# Shaping a minibinder against an HTH cro/C1-type domain

An arginine sits in a loop of the target, an HTH cro/C1-type domain-containing protein from Bacillota. It shares the site with a helix bearing another arginine, a tyrosine and some small hydrophobic side chains.

Target sequence: MAIGERIHHFRLLRGFTQKYLGQQLGFSESQADVRIAQYEKGARSPKENYLNALADIFEISPHALAVPDIDSYVGLMHTLFTLEDLYGLHIGEIDGELCLRLDKSKGTTYLSMFDMFHAWQEQAEKLKSGEITQEEYDQWRYNYPKNDK

Starting minibinder, 92 residues: GLSEEELREAMKEKVRPYADFYKMEEESVSSMANSIVDMLLKEGGDELLDEWFRTYLLGKDGDDVFDEEARRKNRFQEKAIREFLEEYRRSQ

Backbone model:
């Protein structure tokens, strides 16, 4: 389960042990690490209250944890196909390079997607130029759209 | 027989396949093994062990969604632990 990989990612980013994180969620000392280990492996999926608590502890949006099931290539491809069906994000080619492209025929959906992708591009360029740090770039992404400026 | 210390060390090795599968830290291996032994040595501890296996190892407490393939693998680990505990009790 991709949410398990996200929990693992953010736990390591914060330097927390599995036991410490489980205790912060209110699990007993004897069971805290087992619960987190099960979440990270994908054997157990946290309910909404634990998901929100994890997001608060990690100081991120719950959306940064509750991602689609993309921890397999099959799951990733069907997620991309769903994005094509819903938003027009589709495979294309620019200068011989495969790319994902926005669909101008989608009207207001295209305009919204363009604004969001452009905001993302601006943050990526600031990181590349050194205007912002990796930590600042991560804070923007993991709390999106809270700090979208 | 095994001494209590020897029992706790042997239990660490019985839970290690579970801990390795879930990528648990060594401190957690010790903690889990000690919890199982503590319950084994208590009067009425069989009921505590049954509840611990059901809710925490097998994930049947009803709060979260638990994957059935993972639950099946955990049942294999439960069987190994229970067989070791039965063998220990017979040697006492």
């Amino acid at each position: 389960m991709a949410i398990g990989e996200r929990i693992h990612h953010f736990r390591l980013l914060r330097g927390f042990t599995q036991k410490y994180l489980g205790q912060q969620l209110g699990f007993s000392e004897s069971q805290a690490d087992v619960r987190i280990a099960q979440y990270e492996k994908g054997a157990r999926s946290p309910k909404e209250n634990y998901l929100n608590a994890l997001a608060d502890i990690f100081e991120i949006s719950p959306h940064a944890l509750a991602v689609p099931d993309i921890d397999s290539y099959v799951g990733l491809m069907h997620t991309l196909f769903t994005l094509e069906d819903l938003y027009g994000l589709h495979i294309g080619e620019i200068d011989g390079e495969l790319c994902l492209r926005l669909d101008k025929s989608k009207g207001t959906t295209y305009l919204s997607m363009f604004d969001m992708f452009h905001a993302w591009q601006e943050q990526a360029e600031k990181l590349k130029s050194g205007e912002i740090t990796q930590e600042e770039y991560d804070q923007w992404r993991y709390n999106y759209p809270k700090n979208d400026k | 027989g095994l001494s209590e210390e020897e029992l706790r060390e042997a239990m660490k090795e019985k839970v290690r396949p579970y801990a390795d599968f879930y990528k648990m830290e060594e401190e957690s291996v010790s903690s889990m093994a000690n919890s199982i032994v503590d319950m084994l040595l208590k009067e009425g501890g069989d009921e505590l062990l049954d509840e611990w296996f059901r809710t925490y190892l097998l994930g049947k407490d009803g709060d979260d969604v638990f994957d059935e393939e993972a639950r099946r693998k955990n049942r294999f680990q439960e069987k190994a632990i229970r067989e070791f505990l039965e063998e220990y009790r017979r040697s006492q």

Every structure here was predicted, and every statement about binding was inferred from those predictions rather than measured. Replacements were all in the binder, and each candidate was compared with the parent sequence, meaning the best design up to that point.

## The third helix and the acidic loop

The first candidate was Y56L/D64P. Binder Tyr56, in helix 3, rested against target Gln31 and made a backbone hydrogen bond to Gln38. Binder Asp64, in the following loop, formed salt bridges with target Arg35 and Arg44 and hydrogen-bonded to Tyr39 and the Lys47 backbone.

The pair ranked about the same and was not kept. Leu56 added contact with target Val34, Pro64 lay against target Ser45 and Lys47, and binder Asp63 picked up a salt bridge to target Arg35. That neighboring acid may have partly covered for the missing one.

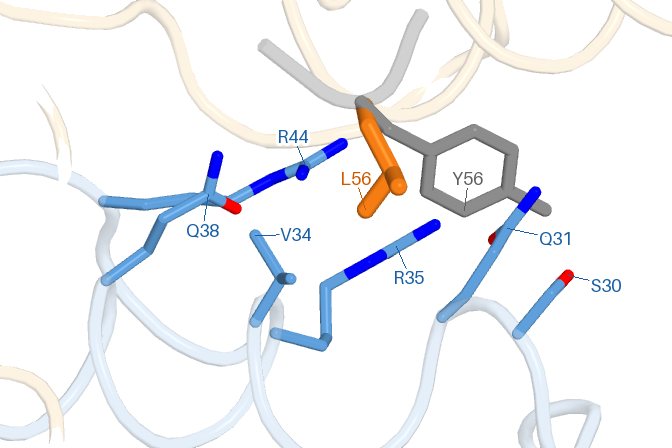
Y56L near target Gln31, Val34 and Gln38, with the old side chain gray, the new one orange and target residues blue. Dashes in these pictures mark polar contacts in a single prediction; the discussion ignores those that don't recur across predictions.

Next came D64P alone, replacing the aspartate that engaged target Arg35 and Arg44. It ranked worse, and no reliable bound arrangement emerged. Proline lacks the charge and restricts the backbone, so either could have mattered. The comparison suggests that Y56L had offset this cost.

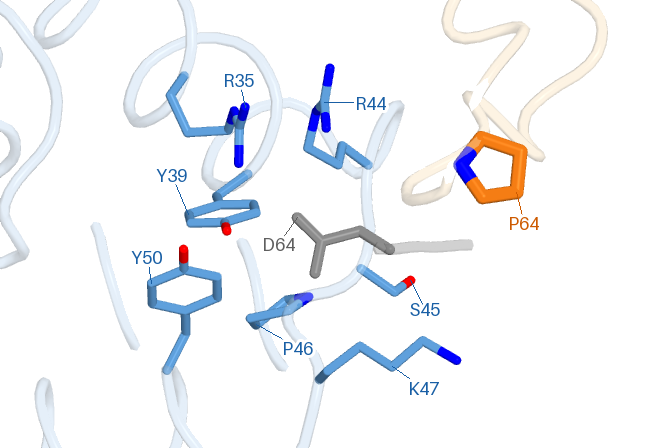
D64P laid onto the earlier design's pose, beside target Arg35, Tyr39, Arg44 and Lys47.

## The rim of the site and the loop backbone

In E25S/L57S, both original residues were peripheral: binder Glu25 grazed target Arg11, Thr17 and Gln18, while binder Leu57 just reached target Gln38. The candidate was predicted to bind worse, and its placement was uncertain. Such faint contacts do not explain the loss.

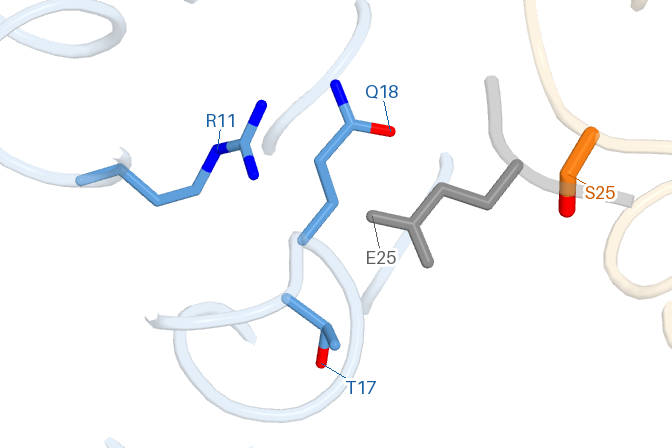
E25S beside target Arg11, Thr17 and Gln18.

E25Q/D67Y changed the same rim glutamate along with binder Asp67, which leaned on target Ala43 and shared a backbone hydrogen bond with it. This ranked far worse, with no dependable model of the complex. A bulky tyrosine may have disturbed the loop, although its effect was not separated from that of E25Q.

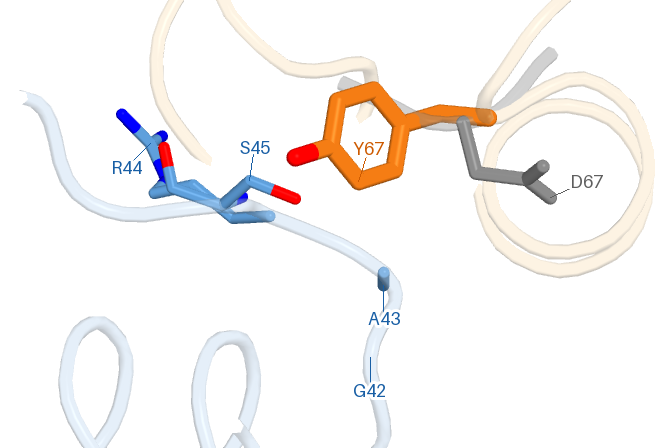
D67Y superimposed on the earlier design's pose, with target Gly42, Ala43, Arg44 and Ser45.

The next candidate was S28A/V65F. Binder Ser28, in helix 2, hydrogen-bonded to target Asp33, and binder Val65 paired its backbone with that of target Ser45. Together the replacements were predicted to be harmful, leaving the binding mode unresolved. Losing the hydroxyl or crowding the loop could each account for that.

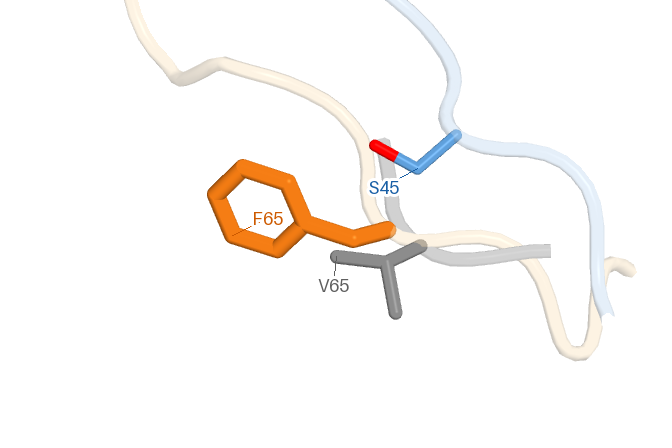
V65F next to target Ser45.

E25D/F66Y shortened the rim glutamate and added a hydroxyl to binder Phe66, whose ring nestled against target Gln38, Ala43 and Arg44. It ranked worse and could not be placed reliably. The ring's surroundings may not accommodate a polar group, but E25D could also have contributed.

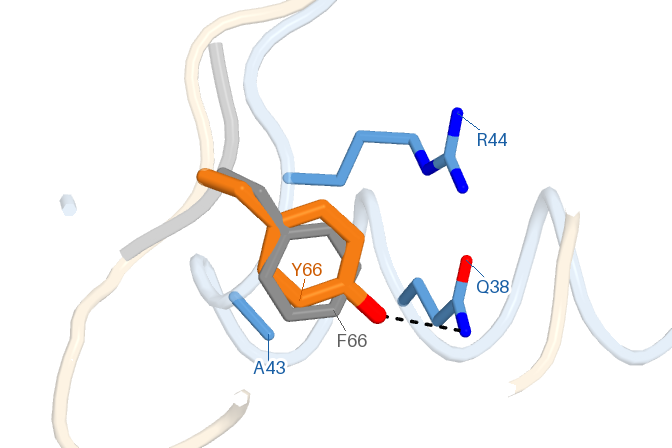
F66Y among target Gln38, Ala43 and Arg44.

K23G/S35M altered binder Lys23, in the loop after helix 1, and Ser35, in helix 2. They only brushed target Gln18 and Ser30, respectively. The candidate was predicted to bind better and became the parent sequence. The new residues made equally faint contact, so the interface offered no clear explanation. Glycine may have eased the turn out of helix 1.

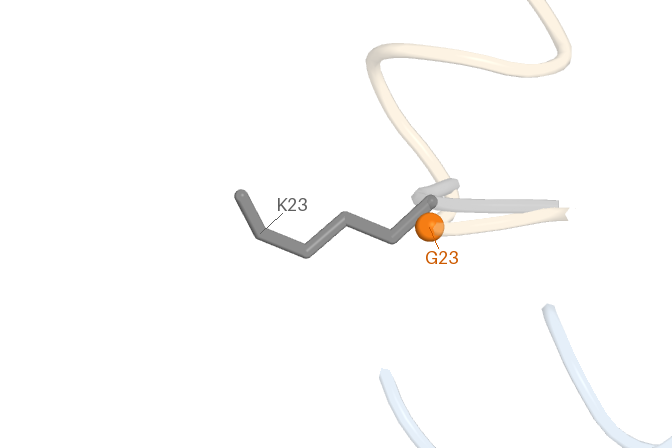
K23G, with no target residue close enough to be drawn.

## The arginine patch and the aromatic face

L57V/D61L changed binder Leu57, at the edge of target Gln38, and binder Asp61, a loop residue salt-bridged to target Arg35 and Arg44. The result ranked worse. Neither new residue held a steady contact, and binder Asp64 also lost its links to target Arg35 and Tyr39. Removing one acid may have unsettled its neighbor.

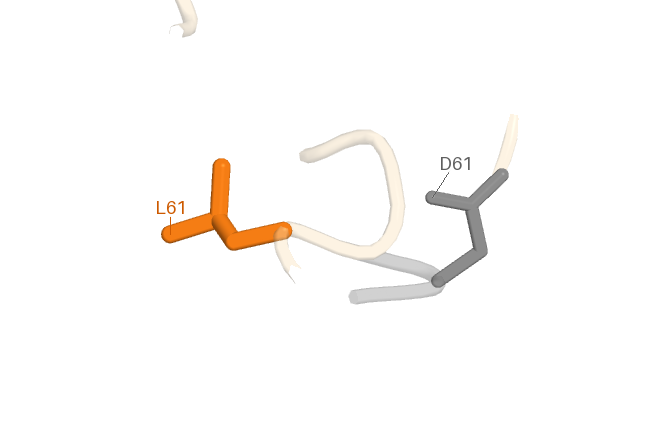
D61L with the old binder laid onto the new pose and no target residue near enough to show.

Y18H/D61P replaced that same aspartate together with binder Tyr18, which hydrogen-bonded from helix 1 to target Gln38. Predicted binding was far worse, and no trustworthy pose remained. Disturbing the helix face and the charged loop at once was a plausible cause.

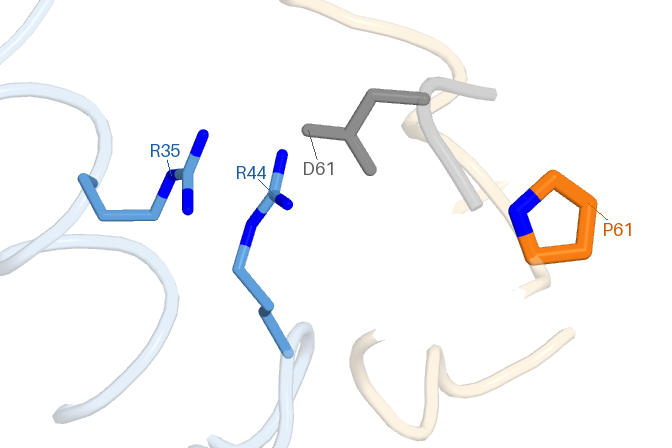
D61P overlaid on the earlier design's pose, near target Arg35 and Arg44.

Y56L/D64P was then applied to the parent sequence carrying K23G/S35M. As before, binder Tyr56 touched target Gln31, and binder Asp64 engaged the target arginines. This time the pair ranked worse. Leu56 reached target Val34, but Pro64 only skimmed target Arg44. Binder Val65 lost its backbone bond to target Ser45, and binder Phe66 lost contact with target Gln38. No substitute salt bridge appeared, which may explain why the same replacements fared differently here.

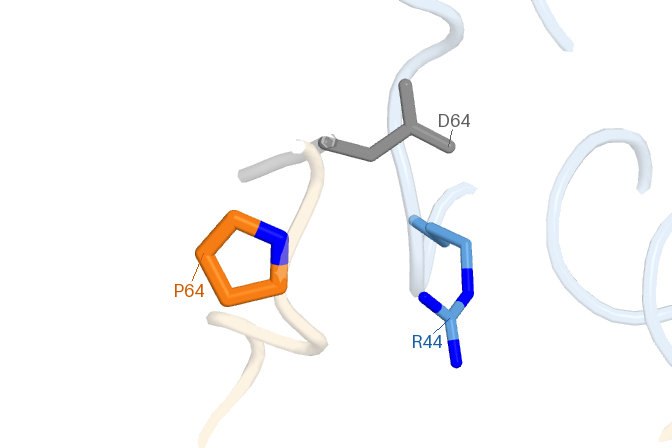
D64P near target Arg44, with the old binder superimposed on the new pose.

In Y22H/D61Q, the salt-bridging Asp61 of the binder became an amide, and histidine replaced binder Tyr22, a helix 1 residue lying across target Ala37, Gln38, Lys41 and Ala43. The candidate ranked far worse, without a convincing bound structure. A smaller, more polar ring probably covers that surface poorly, and glutamine cannot balance arginine's charge, but the two effects were not separated.

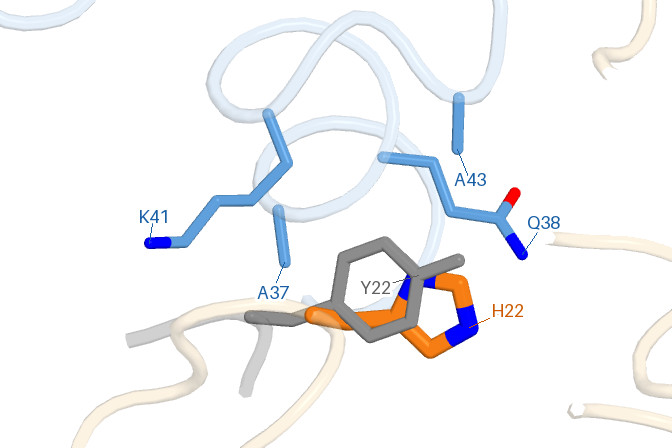
Y22H against target Ala37, Gln38, Lys41 and Ala43.

W52M/D64Q changed binder Trp52, in helix 3 and marginally in contact with target Ser30 and Val34, and neutralized the arginine-bound Asp64 of the binder. This was predicted to be very harmful, and the pose became uncertain. The lost charge was a likely contributor, though the tryptophan may also have supported the binder's fold.

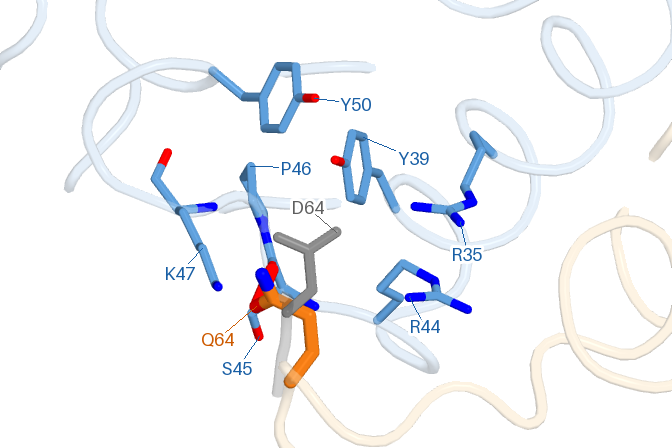
D64Q surrounded by target Arg35, Tyr39, Arg44 and Lys47.

Y22F removed only the hydroxyl from the binder ring that covered target Ala37, Gln38, Lys41 and Ala43. It ranked worse. Phenylalanine retained all those contacts, and binder Gly62 even gained a backbone hydrogen bond to target Lys47. The predictions thus preferred tyrosine for a reason the contacts did not reveal.

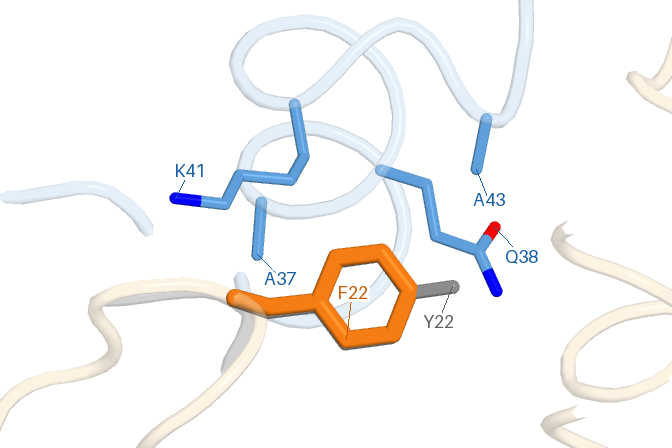
Y22F beside target Ala37, Gln38, Lys41 and Ala43.

F21Y/D64L followed. Binder Phe21 lay against target Lys41 and hydrogen-bonded to it through the backbone, while binder Asp64 held target Arg35, Tyr39 and Arg44. The candidate was predicted to bind worse and had no well-defined placement. Leucine is close to aspartate in size but cannot supply its polar interactions, which may explain part of the decline.

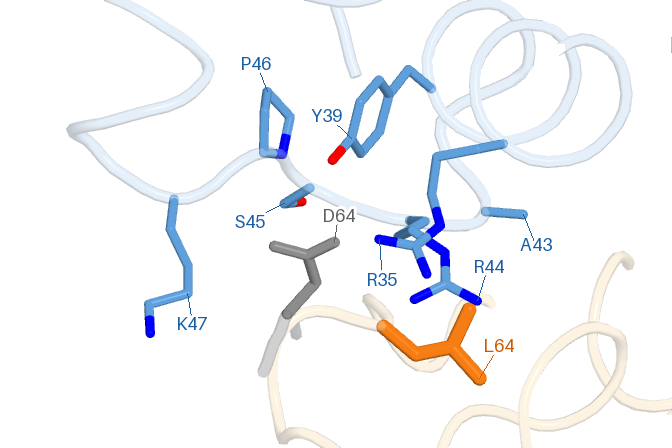
D64L laid onto the earlier design's pose, among target Arg35, Tyr39, Arg44 and Ser45.

D64E/F76E lengthened that arginine-bound acid by one methylene and replaced binder Phe76, a helix 4 residue with no persistent target contact. It ranked better, and both replacements were carried forward.

Glu64 preserved the salt bridges to target Arg35 and Arg44 and the hydrogen bonds to Tyr39 and the Lys47 backbone. It now also fitted against target Pro46 and Lys47. Elsewhere, binder Tyr18 regained contact with target Val34, and binder Met35 settled against target Ser30. The longer acid may have filled the site better. Glu76 made no steady contact, but it could have helped through overall charge or the fold, so neither replacement earns sole credit.

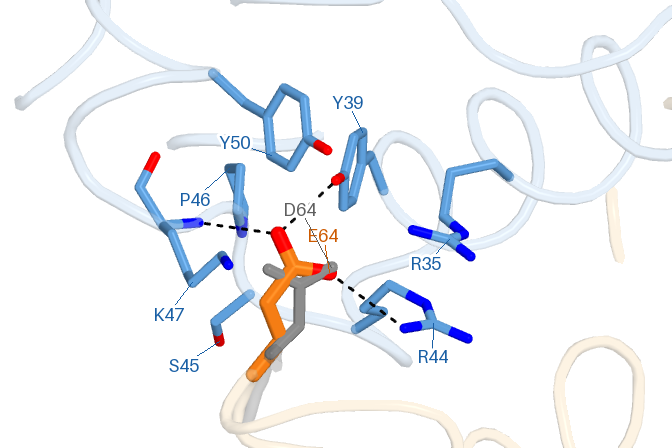
D64E with target Arg35, Tyr39, Arg44, Pro46 and Lys47.

## The second helix and the center of the loop

M35S restored the binder's original serine where methionine had been touching target Ser30. The reversal was predicted to be helpful and gave the next parent sequence. Ser35 had no lasting target contact, but hydrogen bonds appeared from binder Thr55 to target Gln31, binder Tyr56 to target Asp33, and the binder Gly59 backbone to target Arg44. The smaller residue may have let helix 3 seat differently. This also hints that glycine drove the earlier K23G/S35M gain, although the background had since changed.

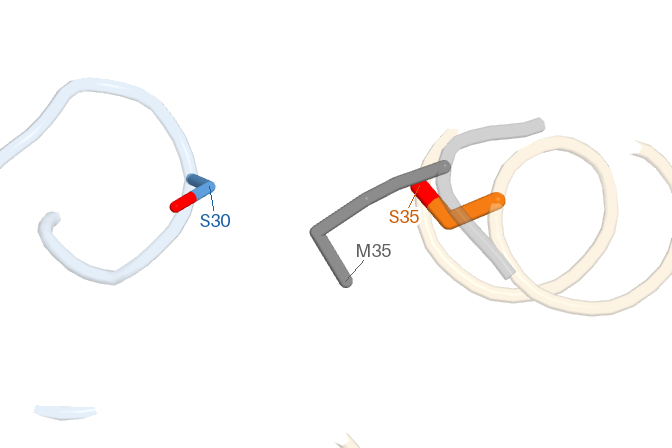
M35S near target Ser30.

E64F put an aromatic ring in place of the binder glutamate that engaged target Arg35, Tyr39, Arg44, Pro46 and Lys47. It ranked far worse, and the complex could not be modelled with confidence. Hydrophobic bulk apparently could not stand in for a carboxylate at this positively charged patch.

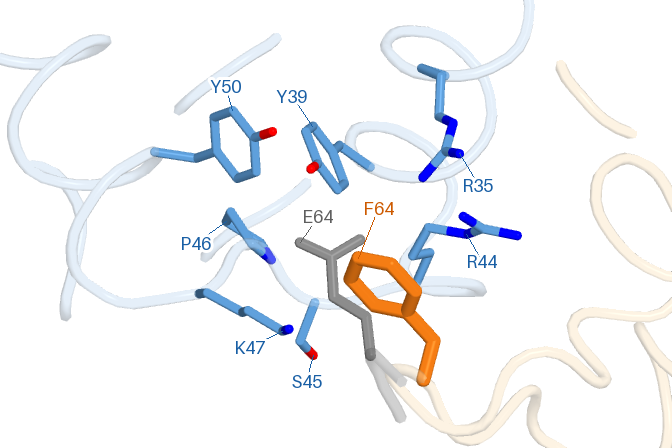
E64F among target Arg35, Tyr39, Arg44, Pro46 and Lys47.

## The whole interface

The best design overall was the M35S candidate, which differed from the start by K23G/D64E/F76E. It ranked far better than the start, and its interface was predicted with confidence.

Final sequence: GLSEEELREAMKEKVRPYADFYGMEEESVSSMANSIVDMLLKEGGDELLDEWFRTYLLGKDGDEVFDEEARRKNREQEKAIREFLEEYRRSQ

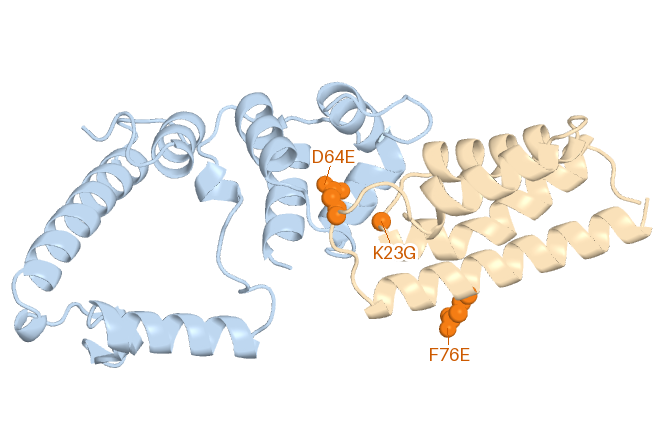
The whole final complex, with the target pale blue, the binder pale orange and side chains that differ from the start shown as orange spheres.

The predictions favored an acidic binder loop facing target Arg35 and Arg44, with aspartate at position 61 and an acid at 64, glutamate in the best design. Just beyond them, binder Val65 and Asp67 paired their backbones with target Ser45 and Ala43, flanking the binder's Phe66 ring.

Against the target helix spanning Asp33 to Lys41, the favored binder presented aromatic and hydrophobic side chains: Tyr18, Phe21, Tyr22, Met24 and Tyr56. Binder Ser28 added a hydrogen bond to target Asp33. Position 22 specifically preferred tyrosine to phenylalanine, while the rim did best with small residues, Gly23 and Ser35.

The predictions argued against proline or phenylalanine at binder position 64 most directly. Paired replacements also cautioned against neutralizing either loop acid, swapping the helix 1 tyrosines for histidine, or adding bulk at positions 65 to 67.